Substitutions in a minibinder against a GldM C-terminal domain-containing protein

Target, the gliding motility-associated protein GldM C-terminal domain-containing protein from a Sphingobacteriaceae bacterium (possibly one domain of it): MKKLVLISCFLFLATNNFAQTTKIKIKKAEPMAKVTLACIDTGIVQLSKILADKKLVIANNKFKLKIYSYEAVITGDSVVSIYEGKNELLPKEMIDRLTNQTSDIDLVIKITRILAYNEFNETINLNEVNLKVIK

Starting design, a helical minibinder of 76 residues: QSINELAQEFLQFKQRYPQQLADPAGTPRRLRRRILREARRHGRAFQRWLMKNPNEEAYAVFLEIRAIIAALEAAQ

Predicted complex (target, then binder):
């Protein structure tokens, strides 16, 4: 009894307090969802760091986003390799390609067209990932 | 759409359904489903804005919308 009354009063007070706020001040803040691979979205990364985790991670995922589609392209040698991702995990074929890299040539990984579902079943387009991969 | 317009639309939504938001379980099912659909629309609009414009005050509004949705869903 007492807990239900307190919860109802809290919701009512929170609603009324926020109802008096009609203007939101705009200040820059940290991105509220940023796709990363090996903790960064852009820059230089060691191959071993990618292979340690083998997945895309949404940093600061405040919107419960779930990745369901992307394209990953590896360049840097004579062959361009293209992969399709279907969740946050890197495709097995892409991991095999990276694991079997024997040369010390720097690679470029570009992950684009990253799509996620939000908590409203709406498709959200996320930032690209652009990495230079060193051994 | 500006964040102040989004906030005003959400304020009007809360003012339209004060008793229903205070007591979701006591709200008739058809009306509760309509309110839930409207609340989700506000949630989507705030999220789209926040994805482009990170903002702590606007995120607090989004969390209030999420809480309203959760309470309506729990009332089934």

In the starting complex, binder helices 3 and 4 lay against a largely loop-built target surface that included Met32, Phe63 and Phe120, with the charged Lys62, Lys64, Glu119 and Glu122 alongside. Binder helix 1 met the target near Ile24 and Ile26. All structures and binding effects described here were computed, not measured.

Design 1. A7Y with R48H was computed to be favorable relative to the start. In binder helix 1, Ala7 had only grazed target Thr22 and Ile24, whereas the larger tyrosine packed against both. In helix 3, His48 replaced the arginine's salt bridge to target Glu122 with a hydrogen bond, and binder Ile3 lost target Ile26. The added packing may have helped, but neither substitution was tested alone. Both were carried forward.

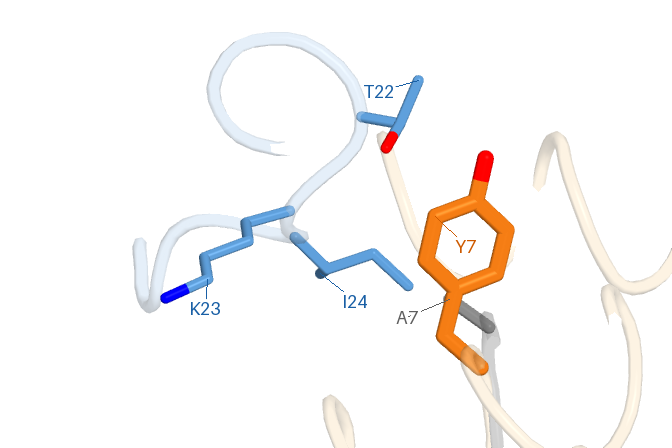
A7Y near target Thr22, Lys23 and Ile24, with the old side chain gray, the new one orange and target residues blue. In every panel, a dashed line is a polar contact in that particular model; the text counts only contacts that most of the models share.

Design 2. The pair N4L and R44L was computed to be strongly unfavorable against the best design so far. Binder Asn4 gave up a hydrogen bond to the backbone of target Ile24, and its replacement packed on target Phe18. Leu44 in helix 3 still lay against target Phe120 and Glu122 but could not form the arginine's salt bridge to Glu122. Binder His48 and Glu57 also lost their hydrogen bonds, and Tyr7 left target Ile24. These polar losses may explain why the pair was dropped.

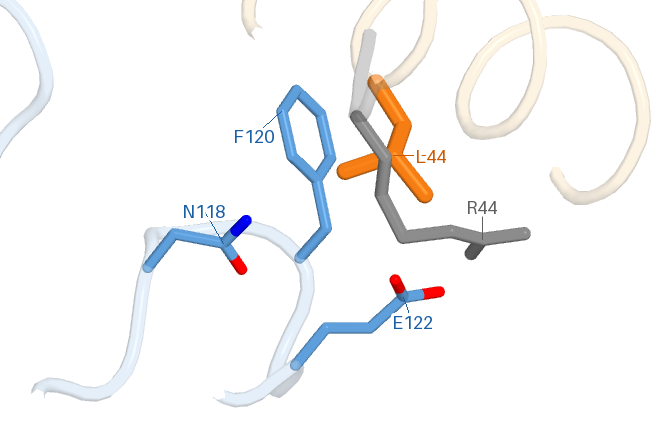
R44L beside target Asn118, Phe120 and Glu122.

Design 3. Q47N and Y59V together were computed to be strongly unfavorable and were not kept. In binder helix 3, the shorter Asn47 retained the hydrogen bond to target Asn118 and the contact with Phe120, but no longer reached Phe63. In helix 4, Tyr59 had packed on target Met32, Lys62 and Phe63 and hydrogen-bonded to the Lys62 backbone; valine reached only Met32. Both smaller side chains thus withdrew from target Phe63, a plausible cause of the decline.

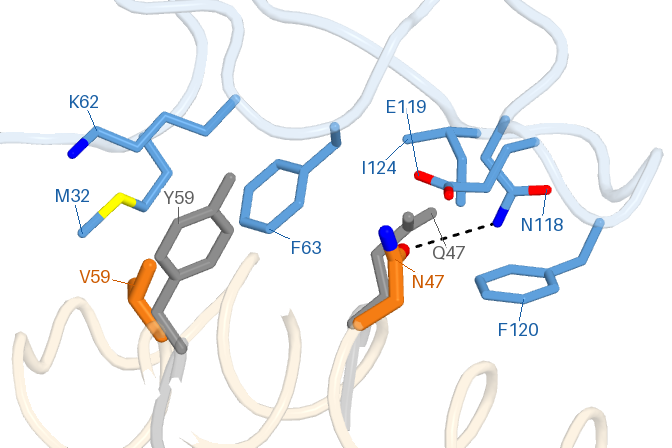
Q47N and Y59V with target Met32, Lys62, Phe63, Asn118 and Phe120.

Design 4. On its own, Q47F was computed to be favorable. Binder Gln47 had packed on target Phe63, Asn118 and Phe120 and hydrogen-bonded to Asn118. Phenylalanine gave up that bond and the Phe120 contact, stayed against Phe63 and Asn118, and extended to target Leu65 and Ile124. Its ring appeared to fit this mostly nonpolar patch well enough to outweigh the lost bond and some peripheral packing. This became the best design so far, carrying A7Y, Q47F and R48H.

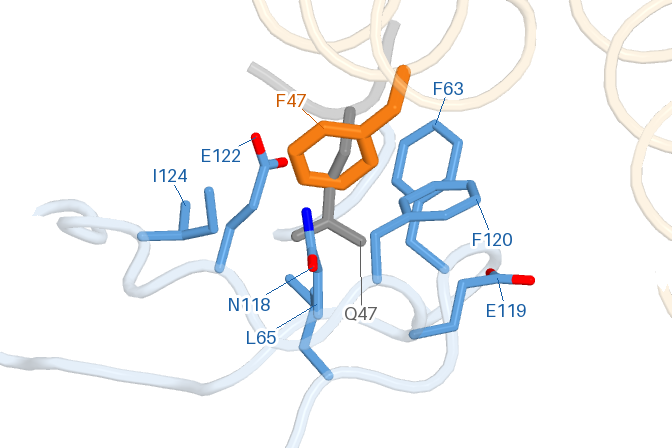
Q47F among target Phe63, Leu65, Asn118, Phe120 and Ile124.

Design 5. F62S was computed to be unfavorable, so the phenylalanine stayed. From helix 4, binder Phe62 had covered target Phe63, Glu119 and Phe120, while the small, polar serine only brushed Phe63. Nearby, binder Arg66 picked up packing on target Glu119 but lost its hydrogen bond to the Lys62 backbone and its contact with Lys64. The ring probably both covered the target's aromatic residues and helped position the arginine.

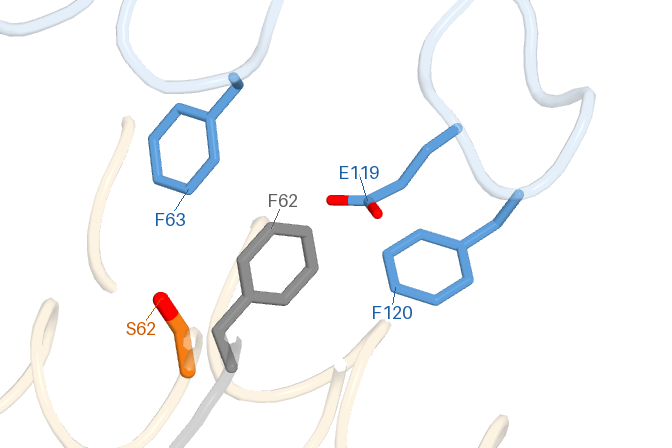
F62S facing target Phe63, Glu119 and Phe120.

Design 6. Combining N4D with F47W was computed to be unfavorable, and neither was adopted. Binder Trp47 kept all the phenylalanine's partners, added target Glu119 and Phe120, and hydrogen-bonded to the backbone of target Phe63. However, the pose shifted and binder Tyr59 came off target Met32. Asp4 touched target Val5, where the asparagine had only skimmed Thr22. The larger ring may have displaced the binder, although the aspartate could not be excluded as the cause.

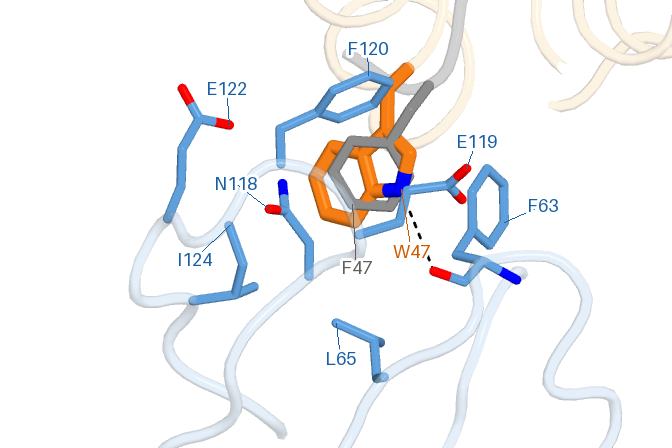
F47W with target Phe63, Leu65, Asn118, Glu119, Phe120 and Ile124.

Design 7. Q15T with G43N was computed to be strongly unfavorable and was set aside. Binder position 15, in helix 1, had no stable target contact with either side chain. In helix 3, Gly43 had lain just within reach of target Phe120, and asparagine packed against it. Binder Phe62 lost target Glu119, while a few contacts formed elsewhere. A polar side chain may have crowded the space beside Phe120, but the contacts did not clearly explain so large a decline.

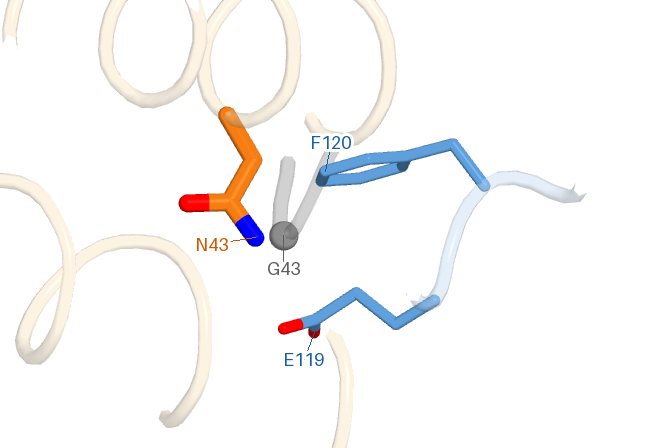
G43N next to target Glu119 and Phe120.

Design 8. The single substitution P54D was computed to be unfavorable, and proline was retained. In the loop between binder helices 3 and 4, Pro54 had rested on target Ala29, Glu30 and Met32. Aspartate kept only the Met32 packing and brought a negative charge close to Glu30. Binder Tyr59 also lost target Met32. Charge repulsion and the loss of a rigid, nonpolar residue likely outweighed new contacts from binder Arg40 and Phe47 to target Phe120.

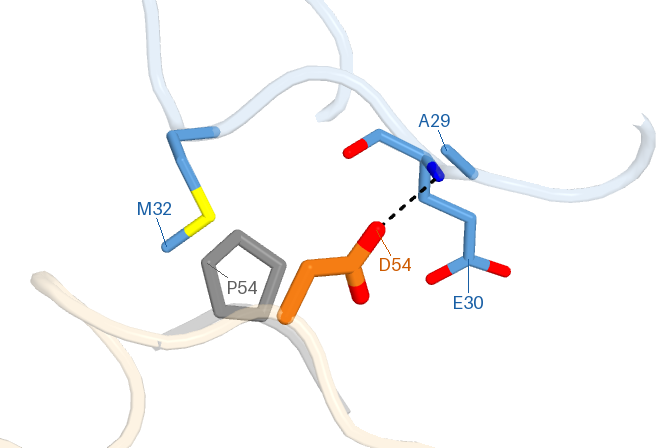
P54D near target Ala29, Glu30 and Met32, with the old binder overlaid on the new pose.

Design 9. When F47L was paired with L50V, the effect was computed to be strongly unfavorable. Binder Leu47 touched target Phe63, Asn118 and Phe120 but fell short of Leu65 and Ile124. One helical turn away, Val50 still met target Met32 and Phe63, as the leucine had. This suggested that nonpolar character was not enough without sufficient reach, though the two substitutions could not be separated. Both were discarded.

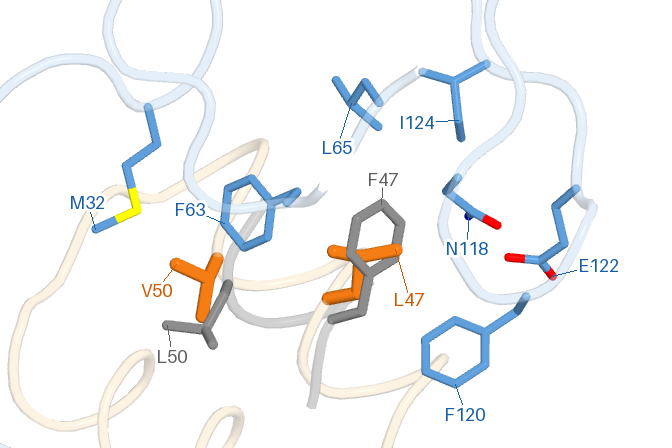
F47L and L50V with target Met32, Phe63, Leu65, Asn118, Phe120 and Ile124.

Design 10. I3L plus R44F was computed to be strongly unfavorable and was not carried forward. Neither residue at binder position 3 held a steady target contact. Binder Arg44 had packed on target Phe120 and Glu122, whereas phenylalanine met only Glu122, and the pose moved. As in design 2, a nonpolar residue had replaced a long, positive one beside a target carboxylate. The two results pointed to a preference for arginine, although each included a second substitution.

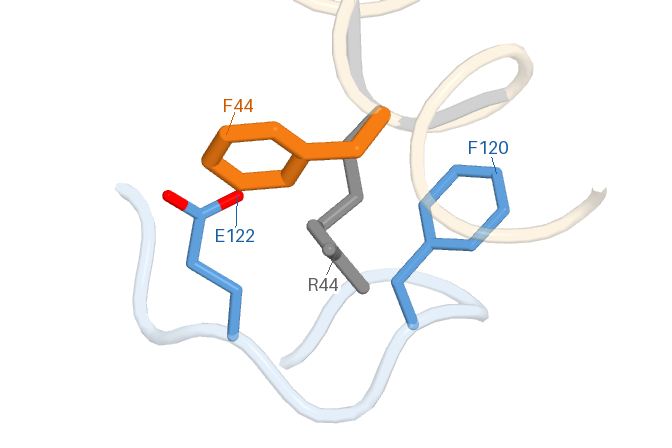
R44F beside target Phe120 and Glu122, with the old binder overlaid on the new pose.

Design 11. Q8Y and L11V were computed to be about neutral, leaving the best design so far unchanged. Both lay in binder helix 1. Gln8 had only grazed target Ala19, and Tyr8, Leu11 and Val11 had no lasting target contact. Binder Asn4 gained packing on target Phe18 without evident benefit. These positions seemed too remote from the interface to matter much.

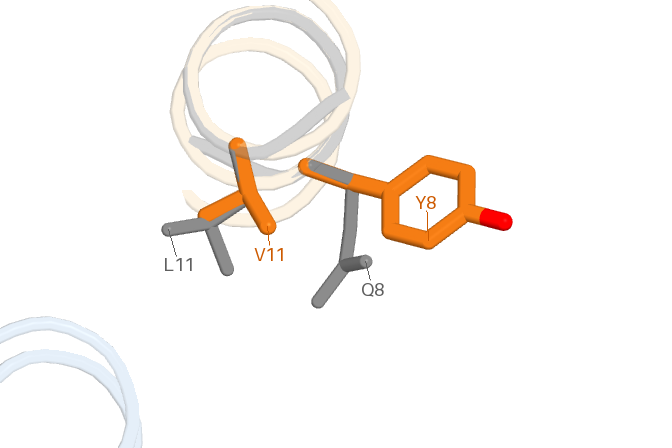
Q8Y and L11V, with the old binder overlaid on the new pose and no target residue close enough to be drawn.

Design 12. Y59F was computed to make little difference and was not adopted. Removing the hydroxyl from binder Tyr59 eliminated the hydrogen bond to the target Lys62 backbone, but the ring still packed on target Met32, Lys62 and Phe63. The ring therefore appeared to contribute more than the bond, consistent with the valine in design 3.

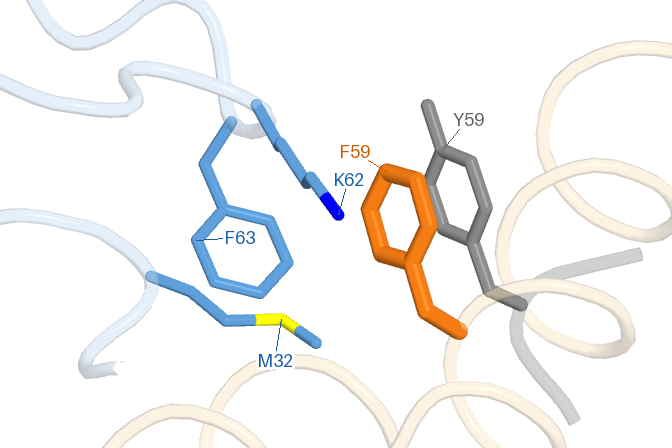
Y59F against target Met32, Lys62 and Phe63.

Design 13. For Y7K with E56W, the effect was computed to be roughly neutral, and neither was kept. Binder Tyr7 no longer had a steady target contact in the best design so far, and lysine made none. In helix 4, Glu56 lost its salt bridge to target Lys62, and the tryptophan packed on target Lys23 in a shifted pose. Neither Tyr7 nor that salt bridge seemed essential, although the new packing may have offset a loss.

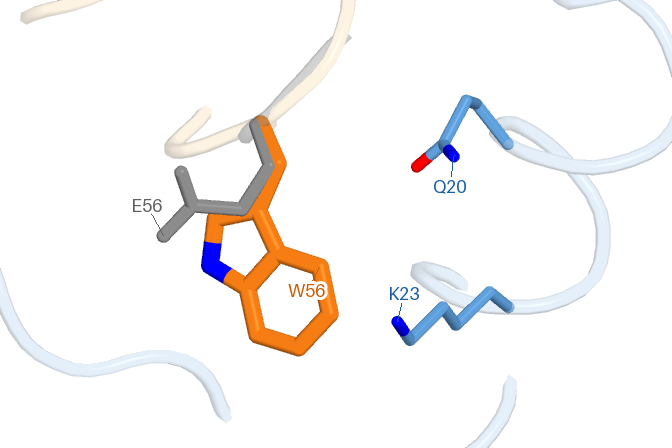
E56W near target Gln20 and Lys23, with the old binder overlaid on the new pose.

Design 14. Y59Q together with R66D was computed to be strongly unfavorable and was dropped. Like valine before it, binder Gln59 kept only target Met32. In helix 4, Arg66 had hydrogen-bonded to the target Lys62 backbone and formed a salt bridge with Glu119, despite packing against the like-charged Lys64. Aspartate reversed this arrangement, pairing with Lys64 while sitting close to the negative Glu119, and it lost the backbone bond. Binder Phe62 also left target Glu119. The missing ring, the charge reversal or both could have been responsible.

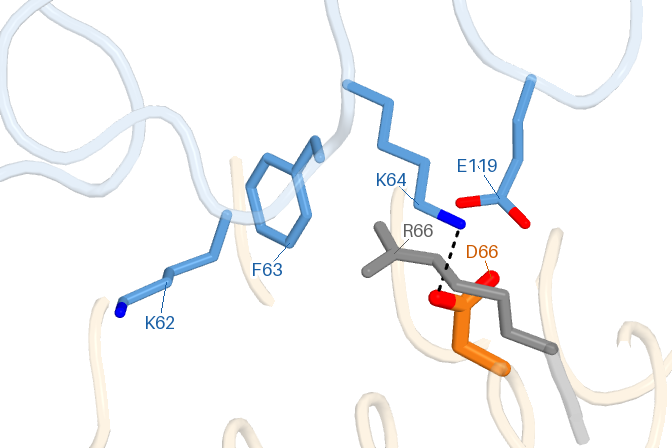
R66D with target Lys62, Phe63, Lys64 and Glu119.

Design 15. N4E was computed to be essentially neutral, so asparagine remained. By this stage binder Asn4 made only glancing contact with target Thr22, and glutamate made no stable contact, although the pose shifted. This tolerance of an acidic residue hinted that the tryptophan had been the costlier substitution in design 6.

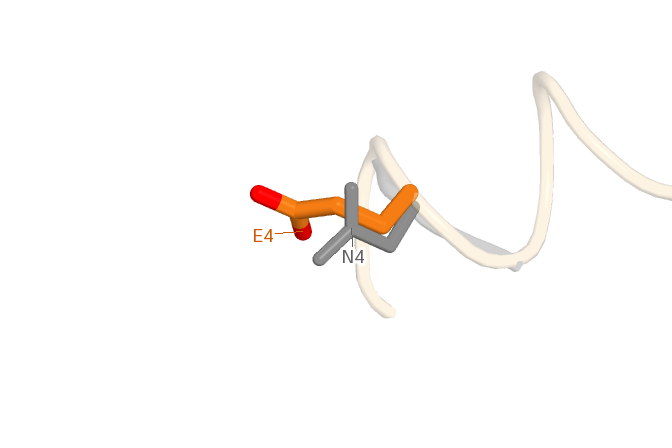
N4E, with the old binder overlaid on the new pose and no target residue near enough to be drawn.

Design 16. The combination of M51L and E56Q was computed to have no appreciable effect and was not retained. In binder helix 3, Leu51 preserved the methionine's packing on target Phe63 but lost Ala33. Gln56 gave up the salt bridge to target Lys62 and only skimmed Ala29 and Met32. Continued cover of Phe63 may have been sufficient, and the salt bridge again appeared dispensable.

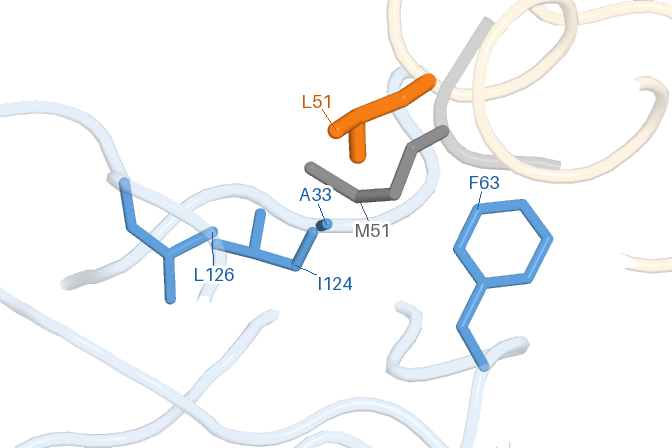
M51L near target Ala33, Phe63, Ile124 and Leu126.

Design 17. F47S with F62W was computed to be strongly unfavorable and was discarded. The binder could not be placed on the target with confidence, so no new contacts could be assigned. Binder Phe47 had packed on target Phe63, Leu65, Asn118 and Ile124, and binder Phe62 on target Phe63, Glu119 and Phe120. Shrinking one side chain while enlarging the other may have spoiled the fit around the target phenylalanine they shared.

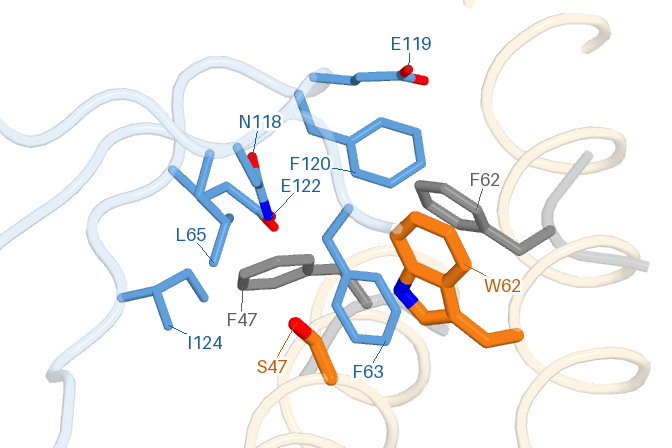
F47S and F62W with target Phe63, Leu65, Asn118, Glu119, Phe120 and Ile124.

The best design overall was design 4, with A7Y, Q47F and R48H. It was predicted to bind better than the start, through a confidently modelled interface.

Final sequence: QSINELYQEFLQFKQRYPQQLADPAGTPRRLRRRILREARRHGRAFFHWLMKNPNEEAYAVFLEIRAIIAALEAAQ

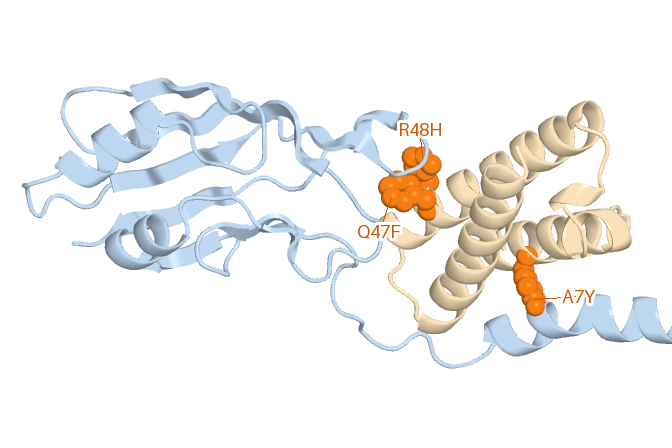
The whole final complex, with the target pale blue, the binder pale orange and side chains that differ from the start shown as orange spheres.

The predictions favored a binder that surrounds target Phe63 with aromatic and nonpolar side chains from helices 3 and 4. At binder position 47 they favored phenylalanine, which also reached target Leu65 and Ile124. Position 62 was well served by phenylalanine, and position 59 by either tyrosine or phenylalanine. Binder Leu50 and Met51 completed this patch, with leucine tolerated at 51, and Pro54 suited the target loop around Glu30.

Around that core, the predictions favored keeping binder Arg44 and Arg66 near target Glu122 and Glu119, His48 near Glu122, and glycine at position 43, although all of this evidence came from paired substitutions. Binder positions 4, 7, 8, 11 and 56 tolerated some change. The choices to avoid on predicted binding were a small polar residue at 62 and a negative charge at 54. With less certainty, the same held for smaller side chains or tryptophan at 47, nonaromatic residues at 59, nonpolar residues at 44 and a negative charge at 66.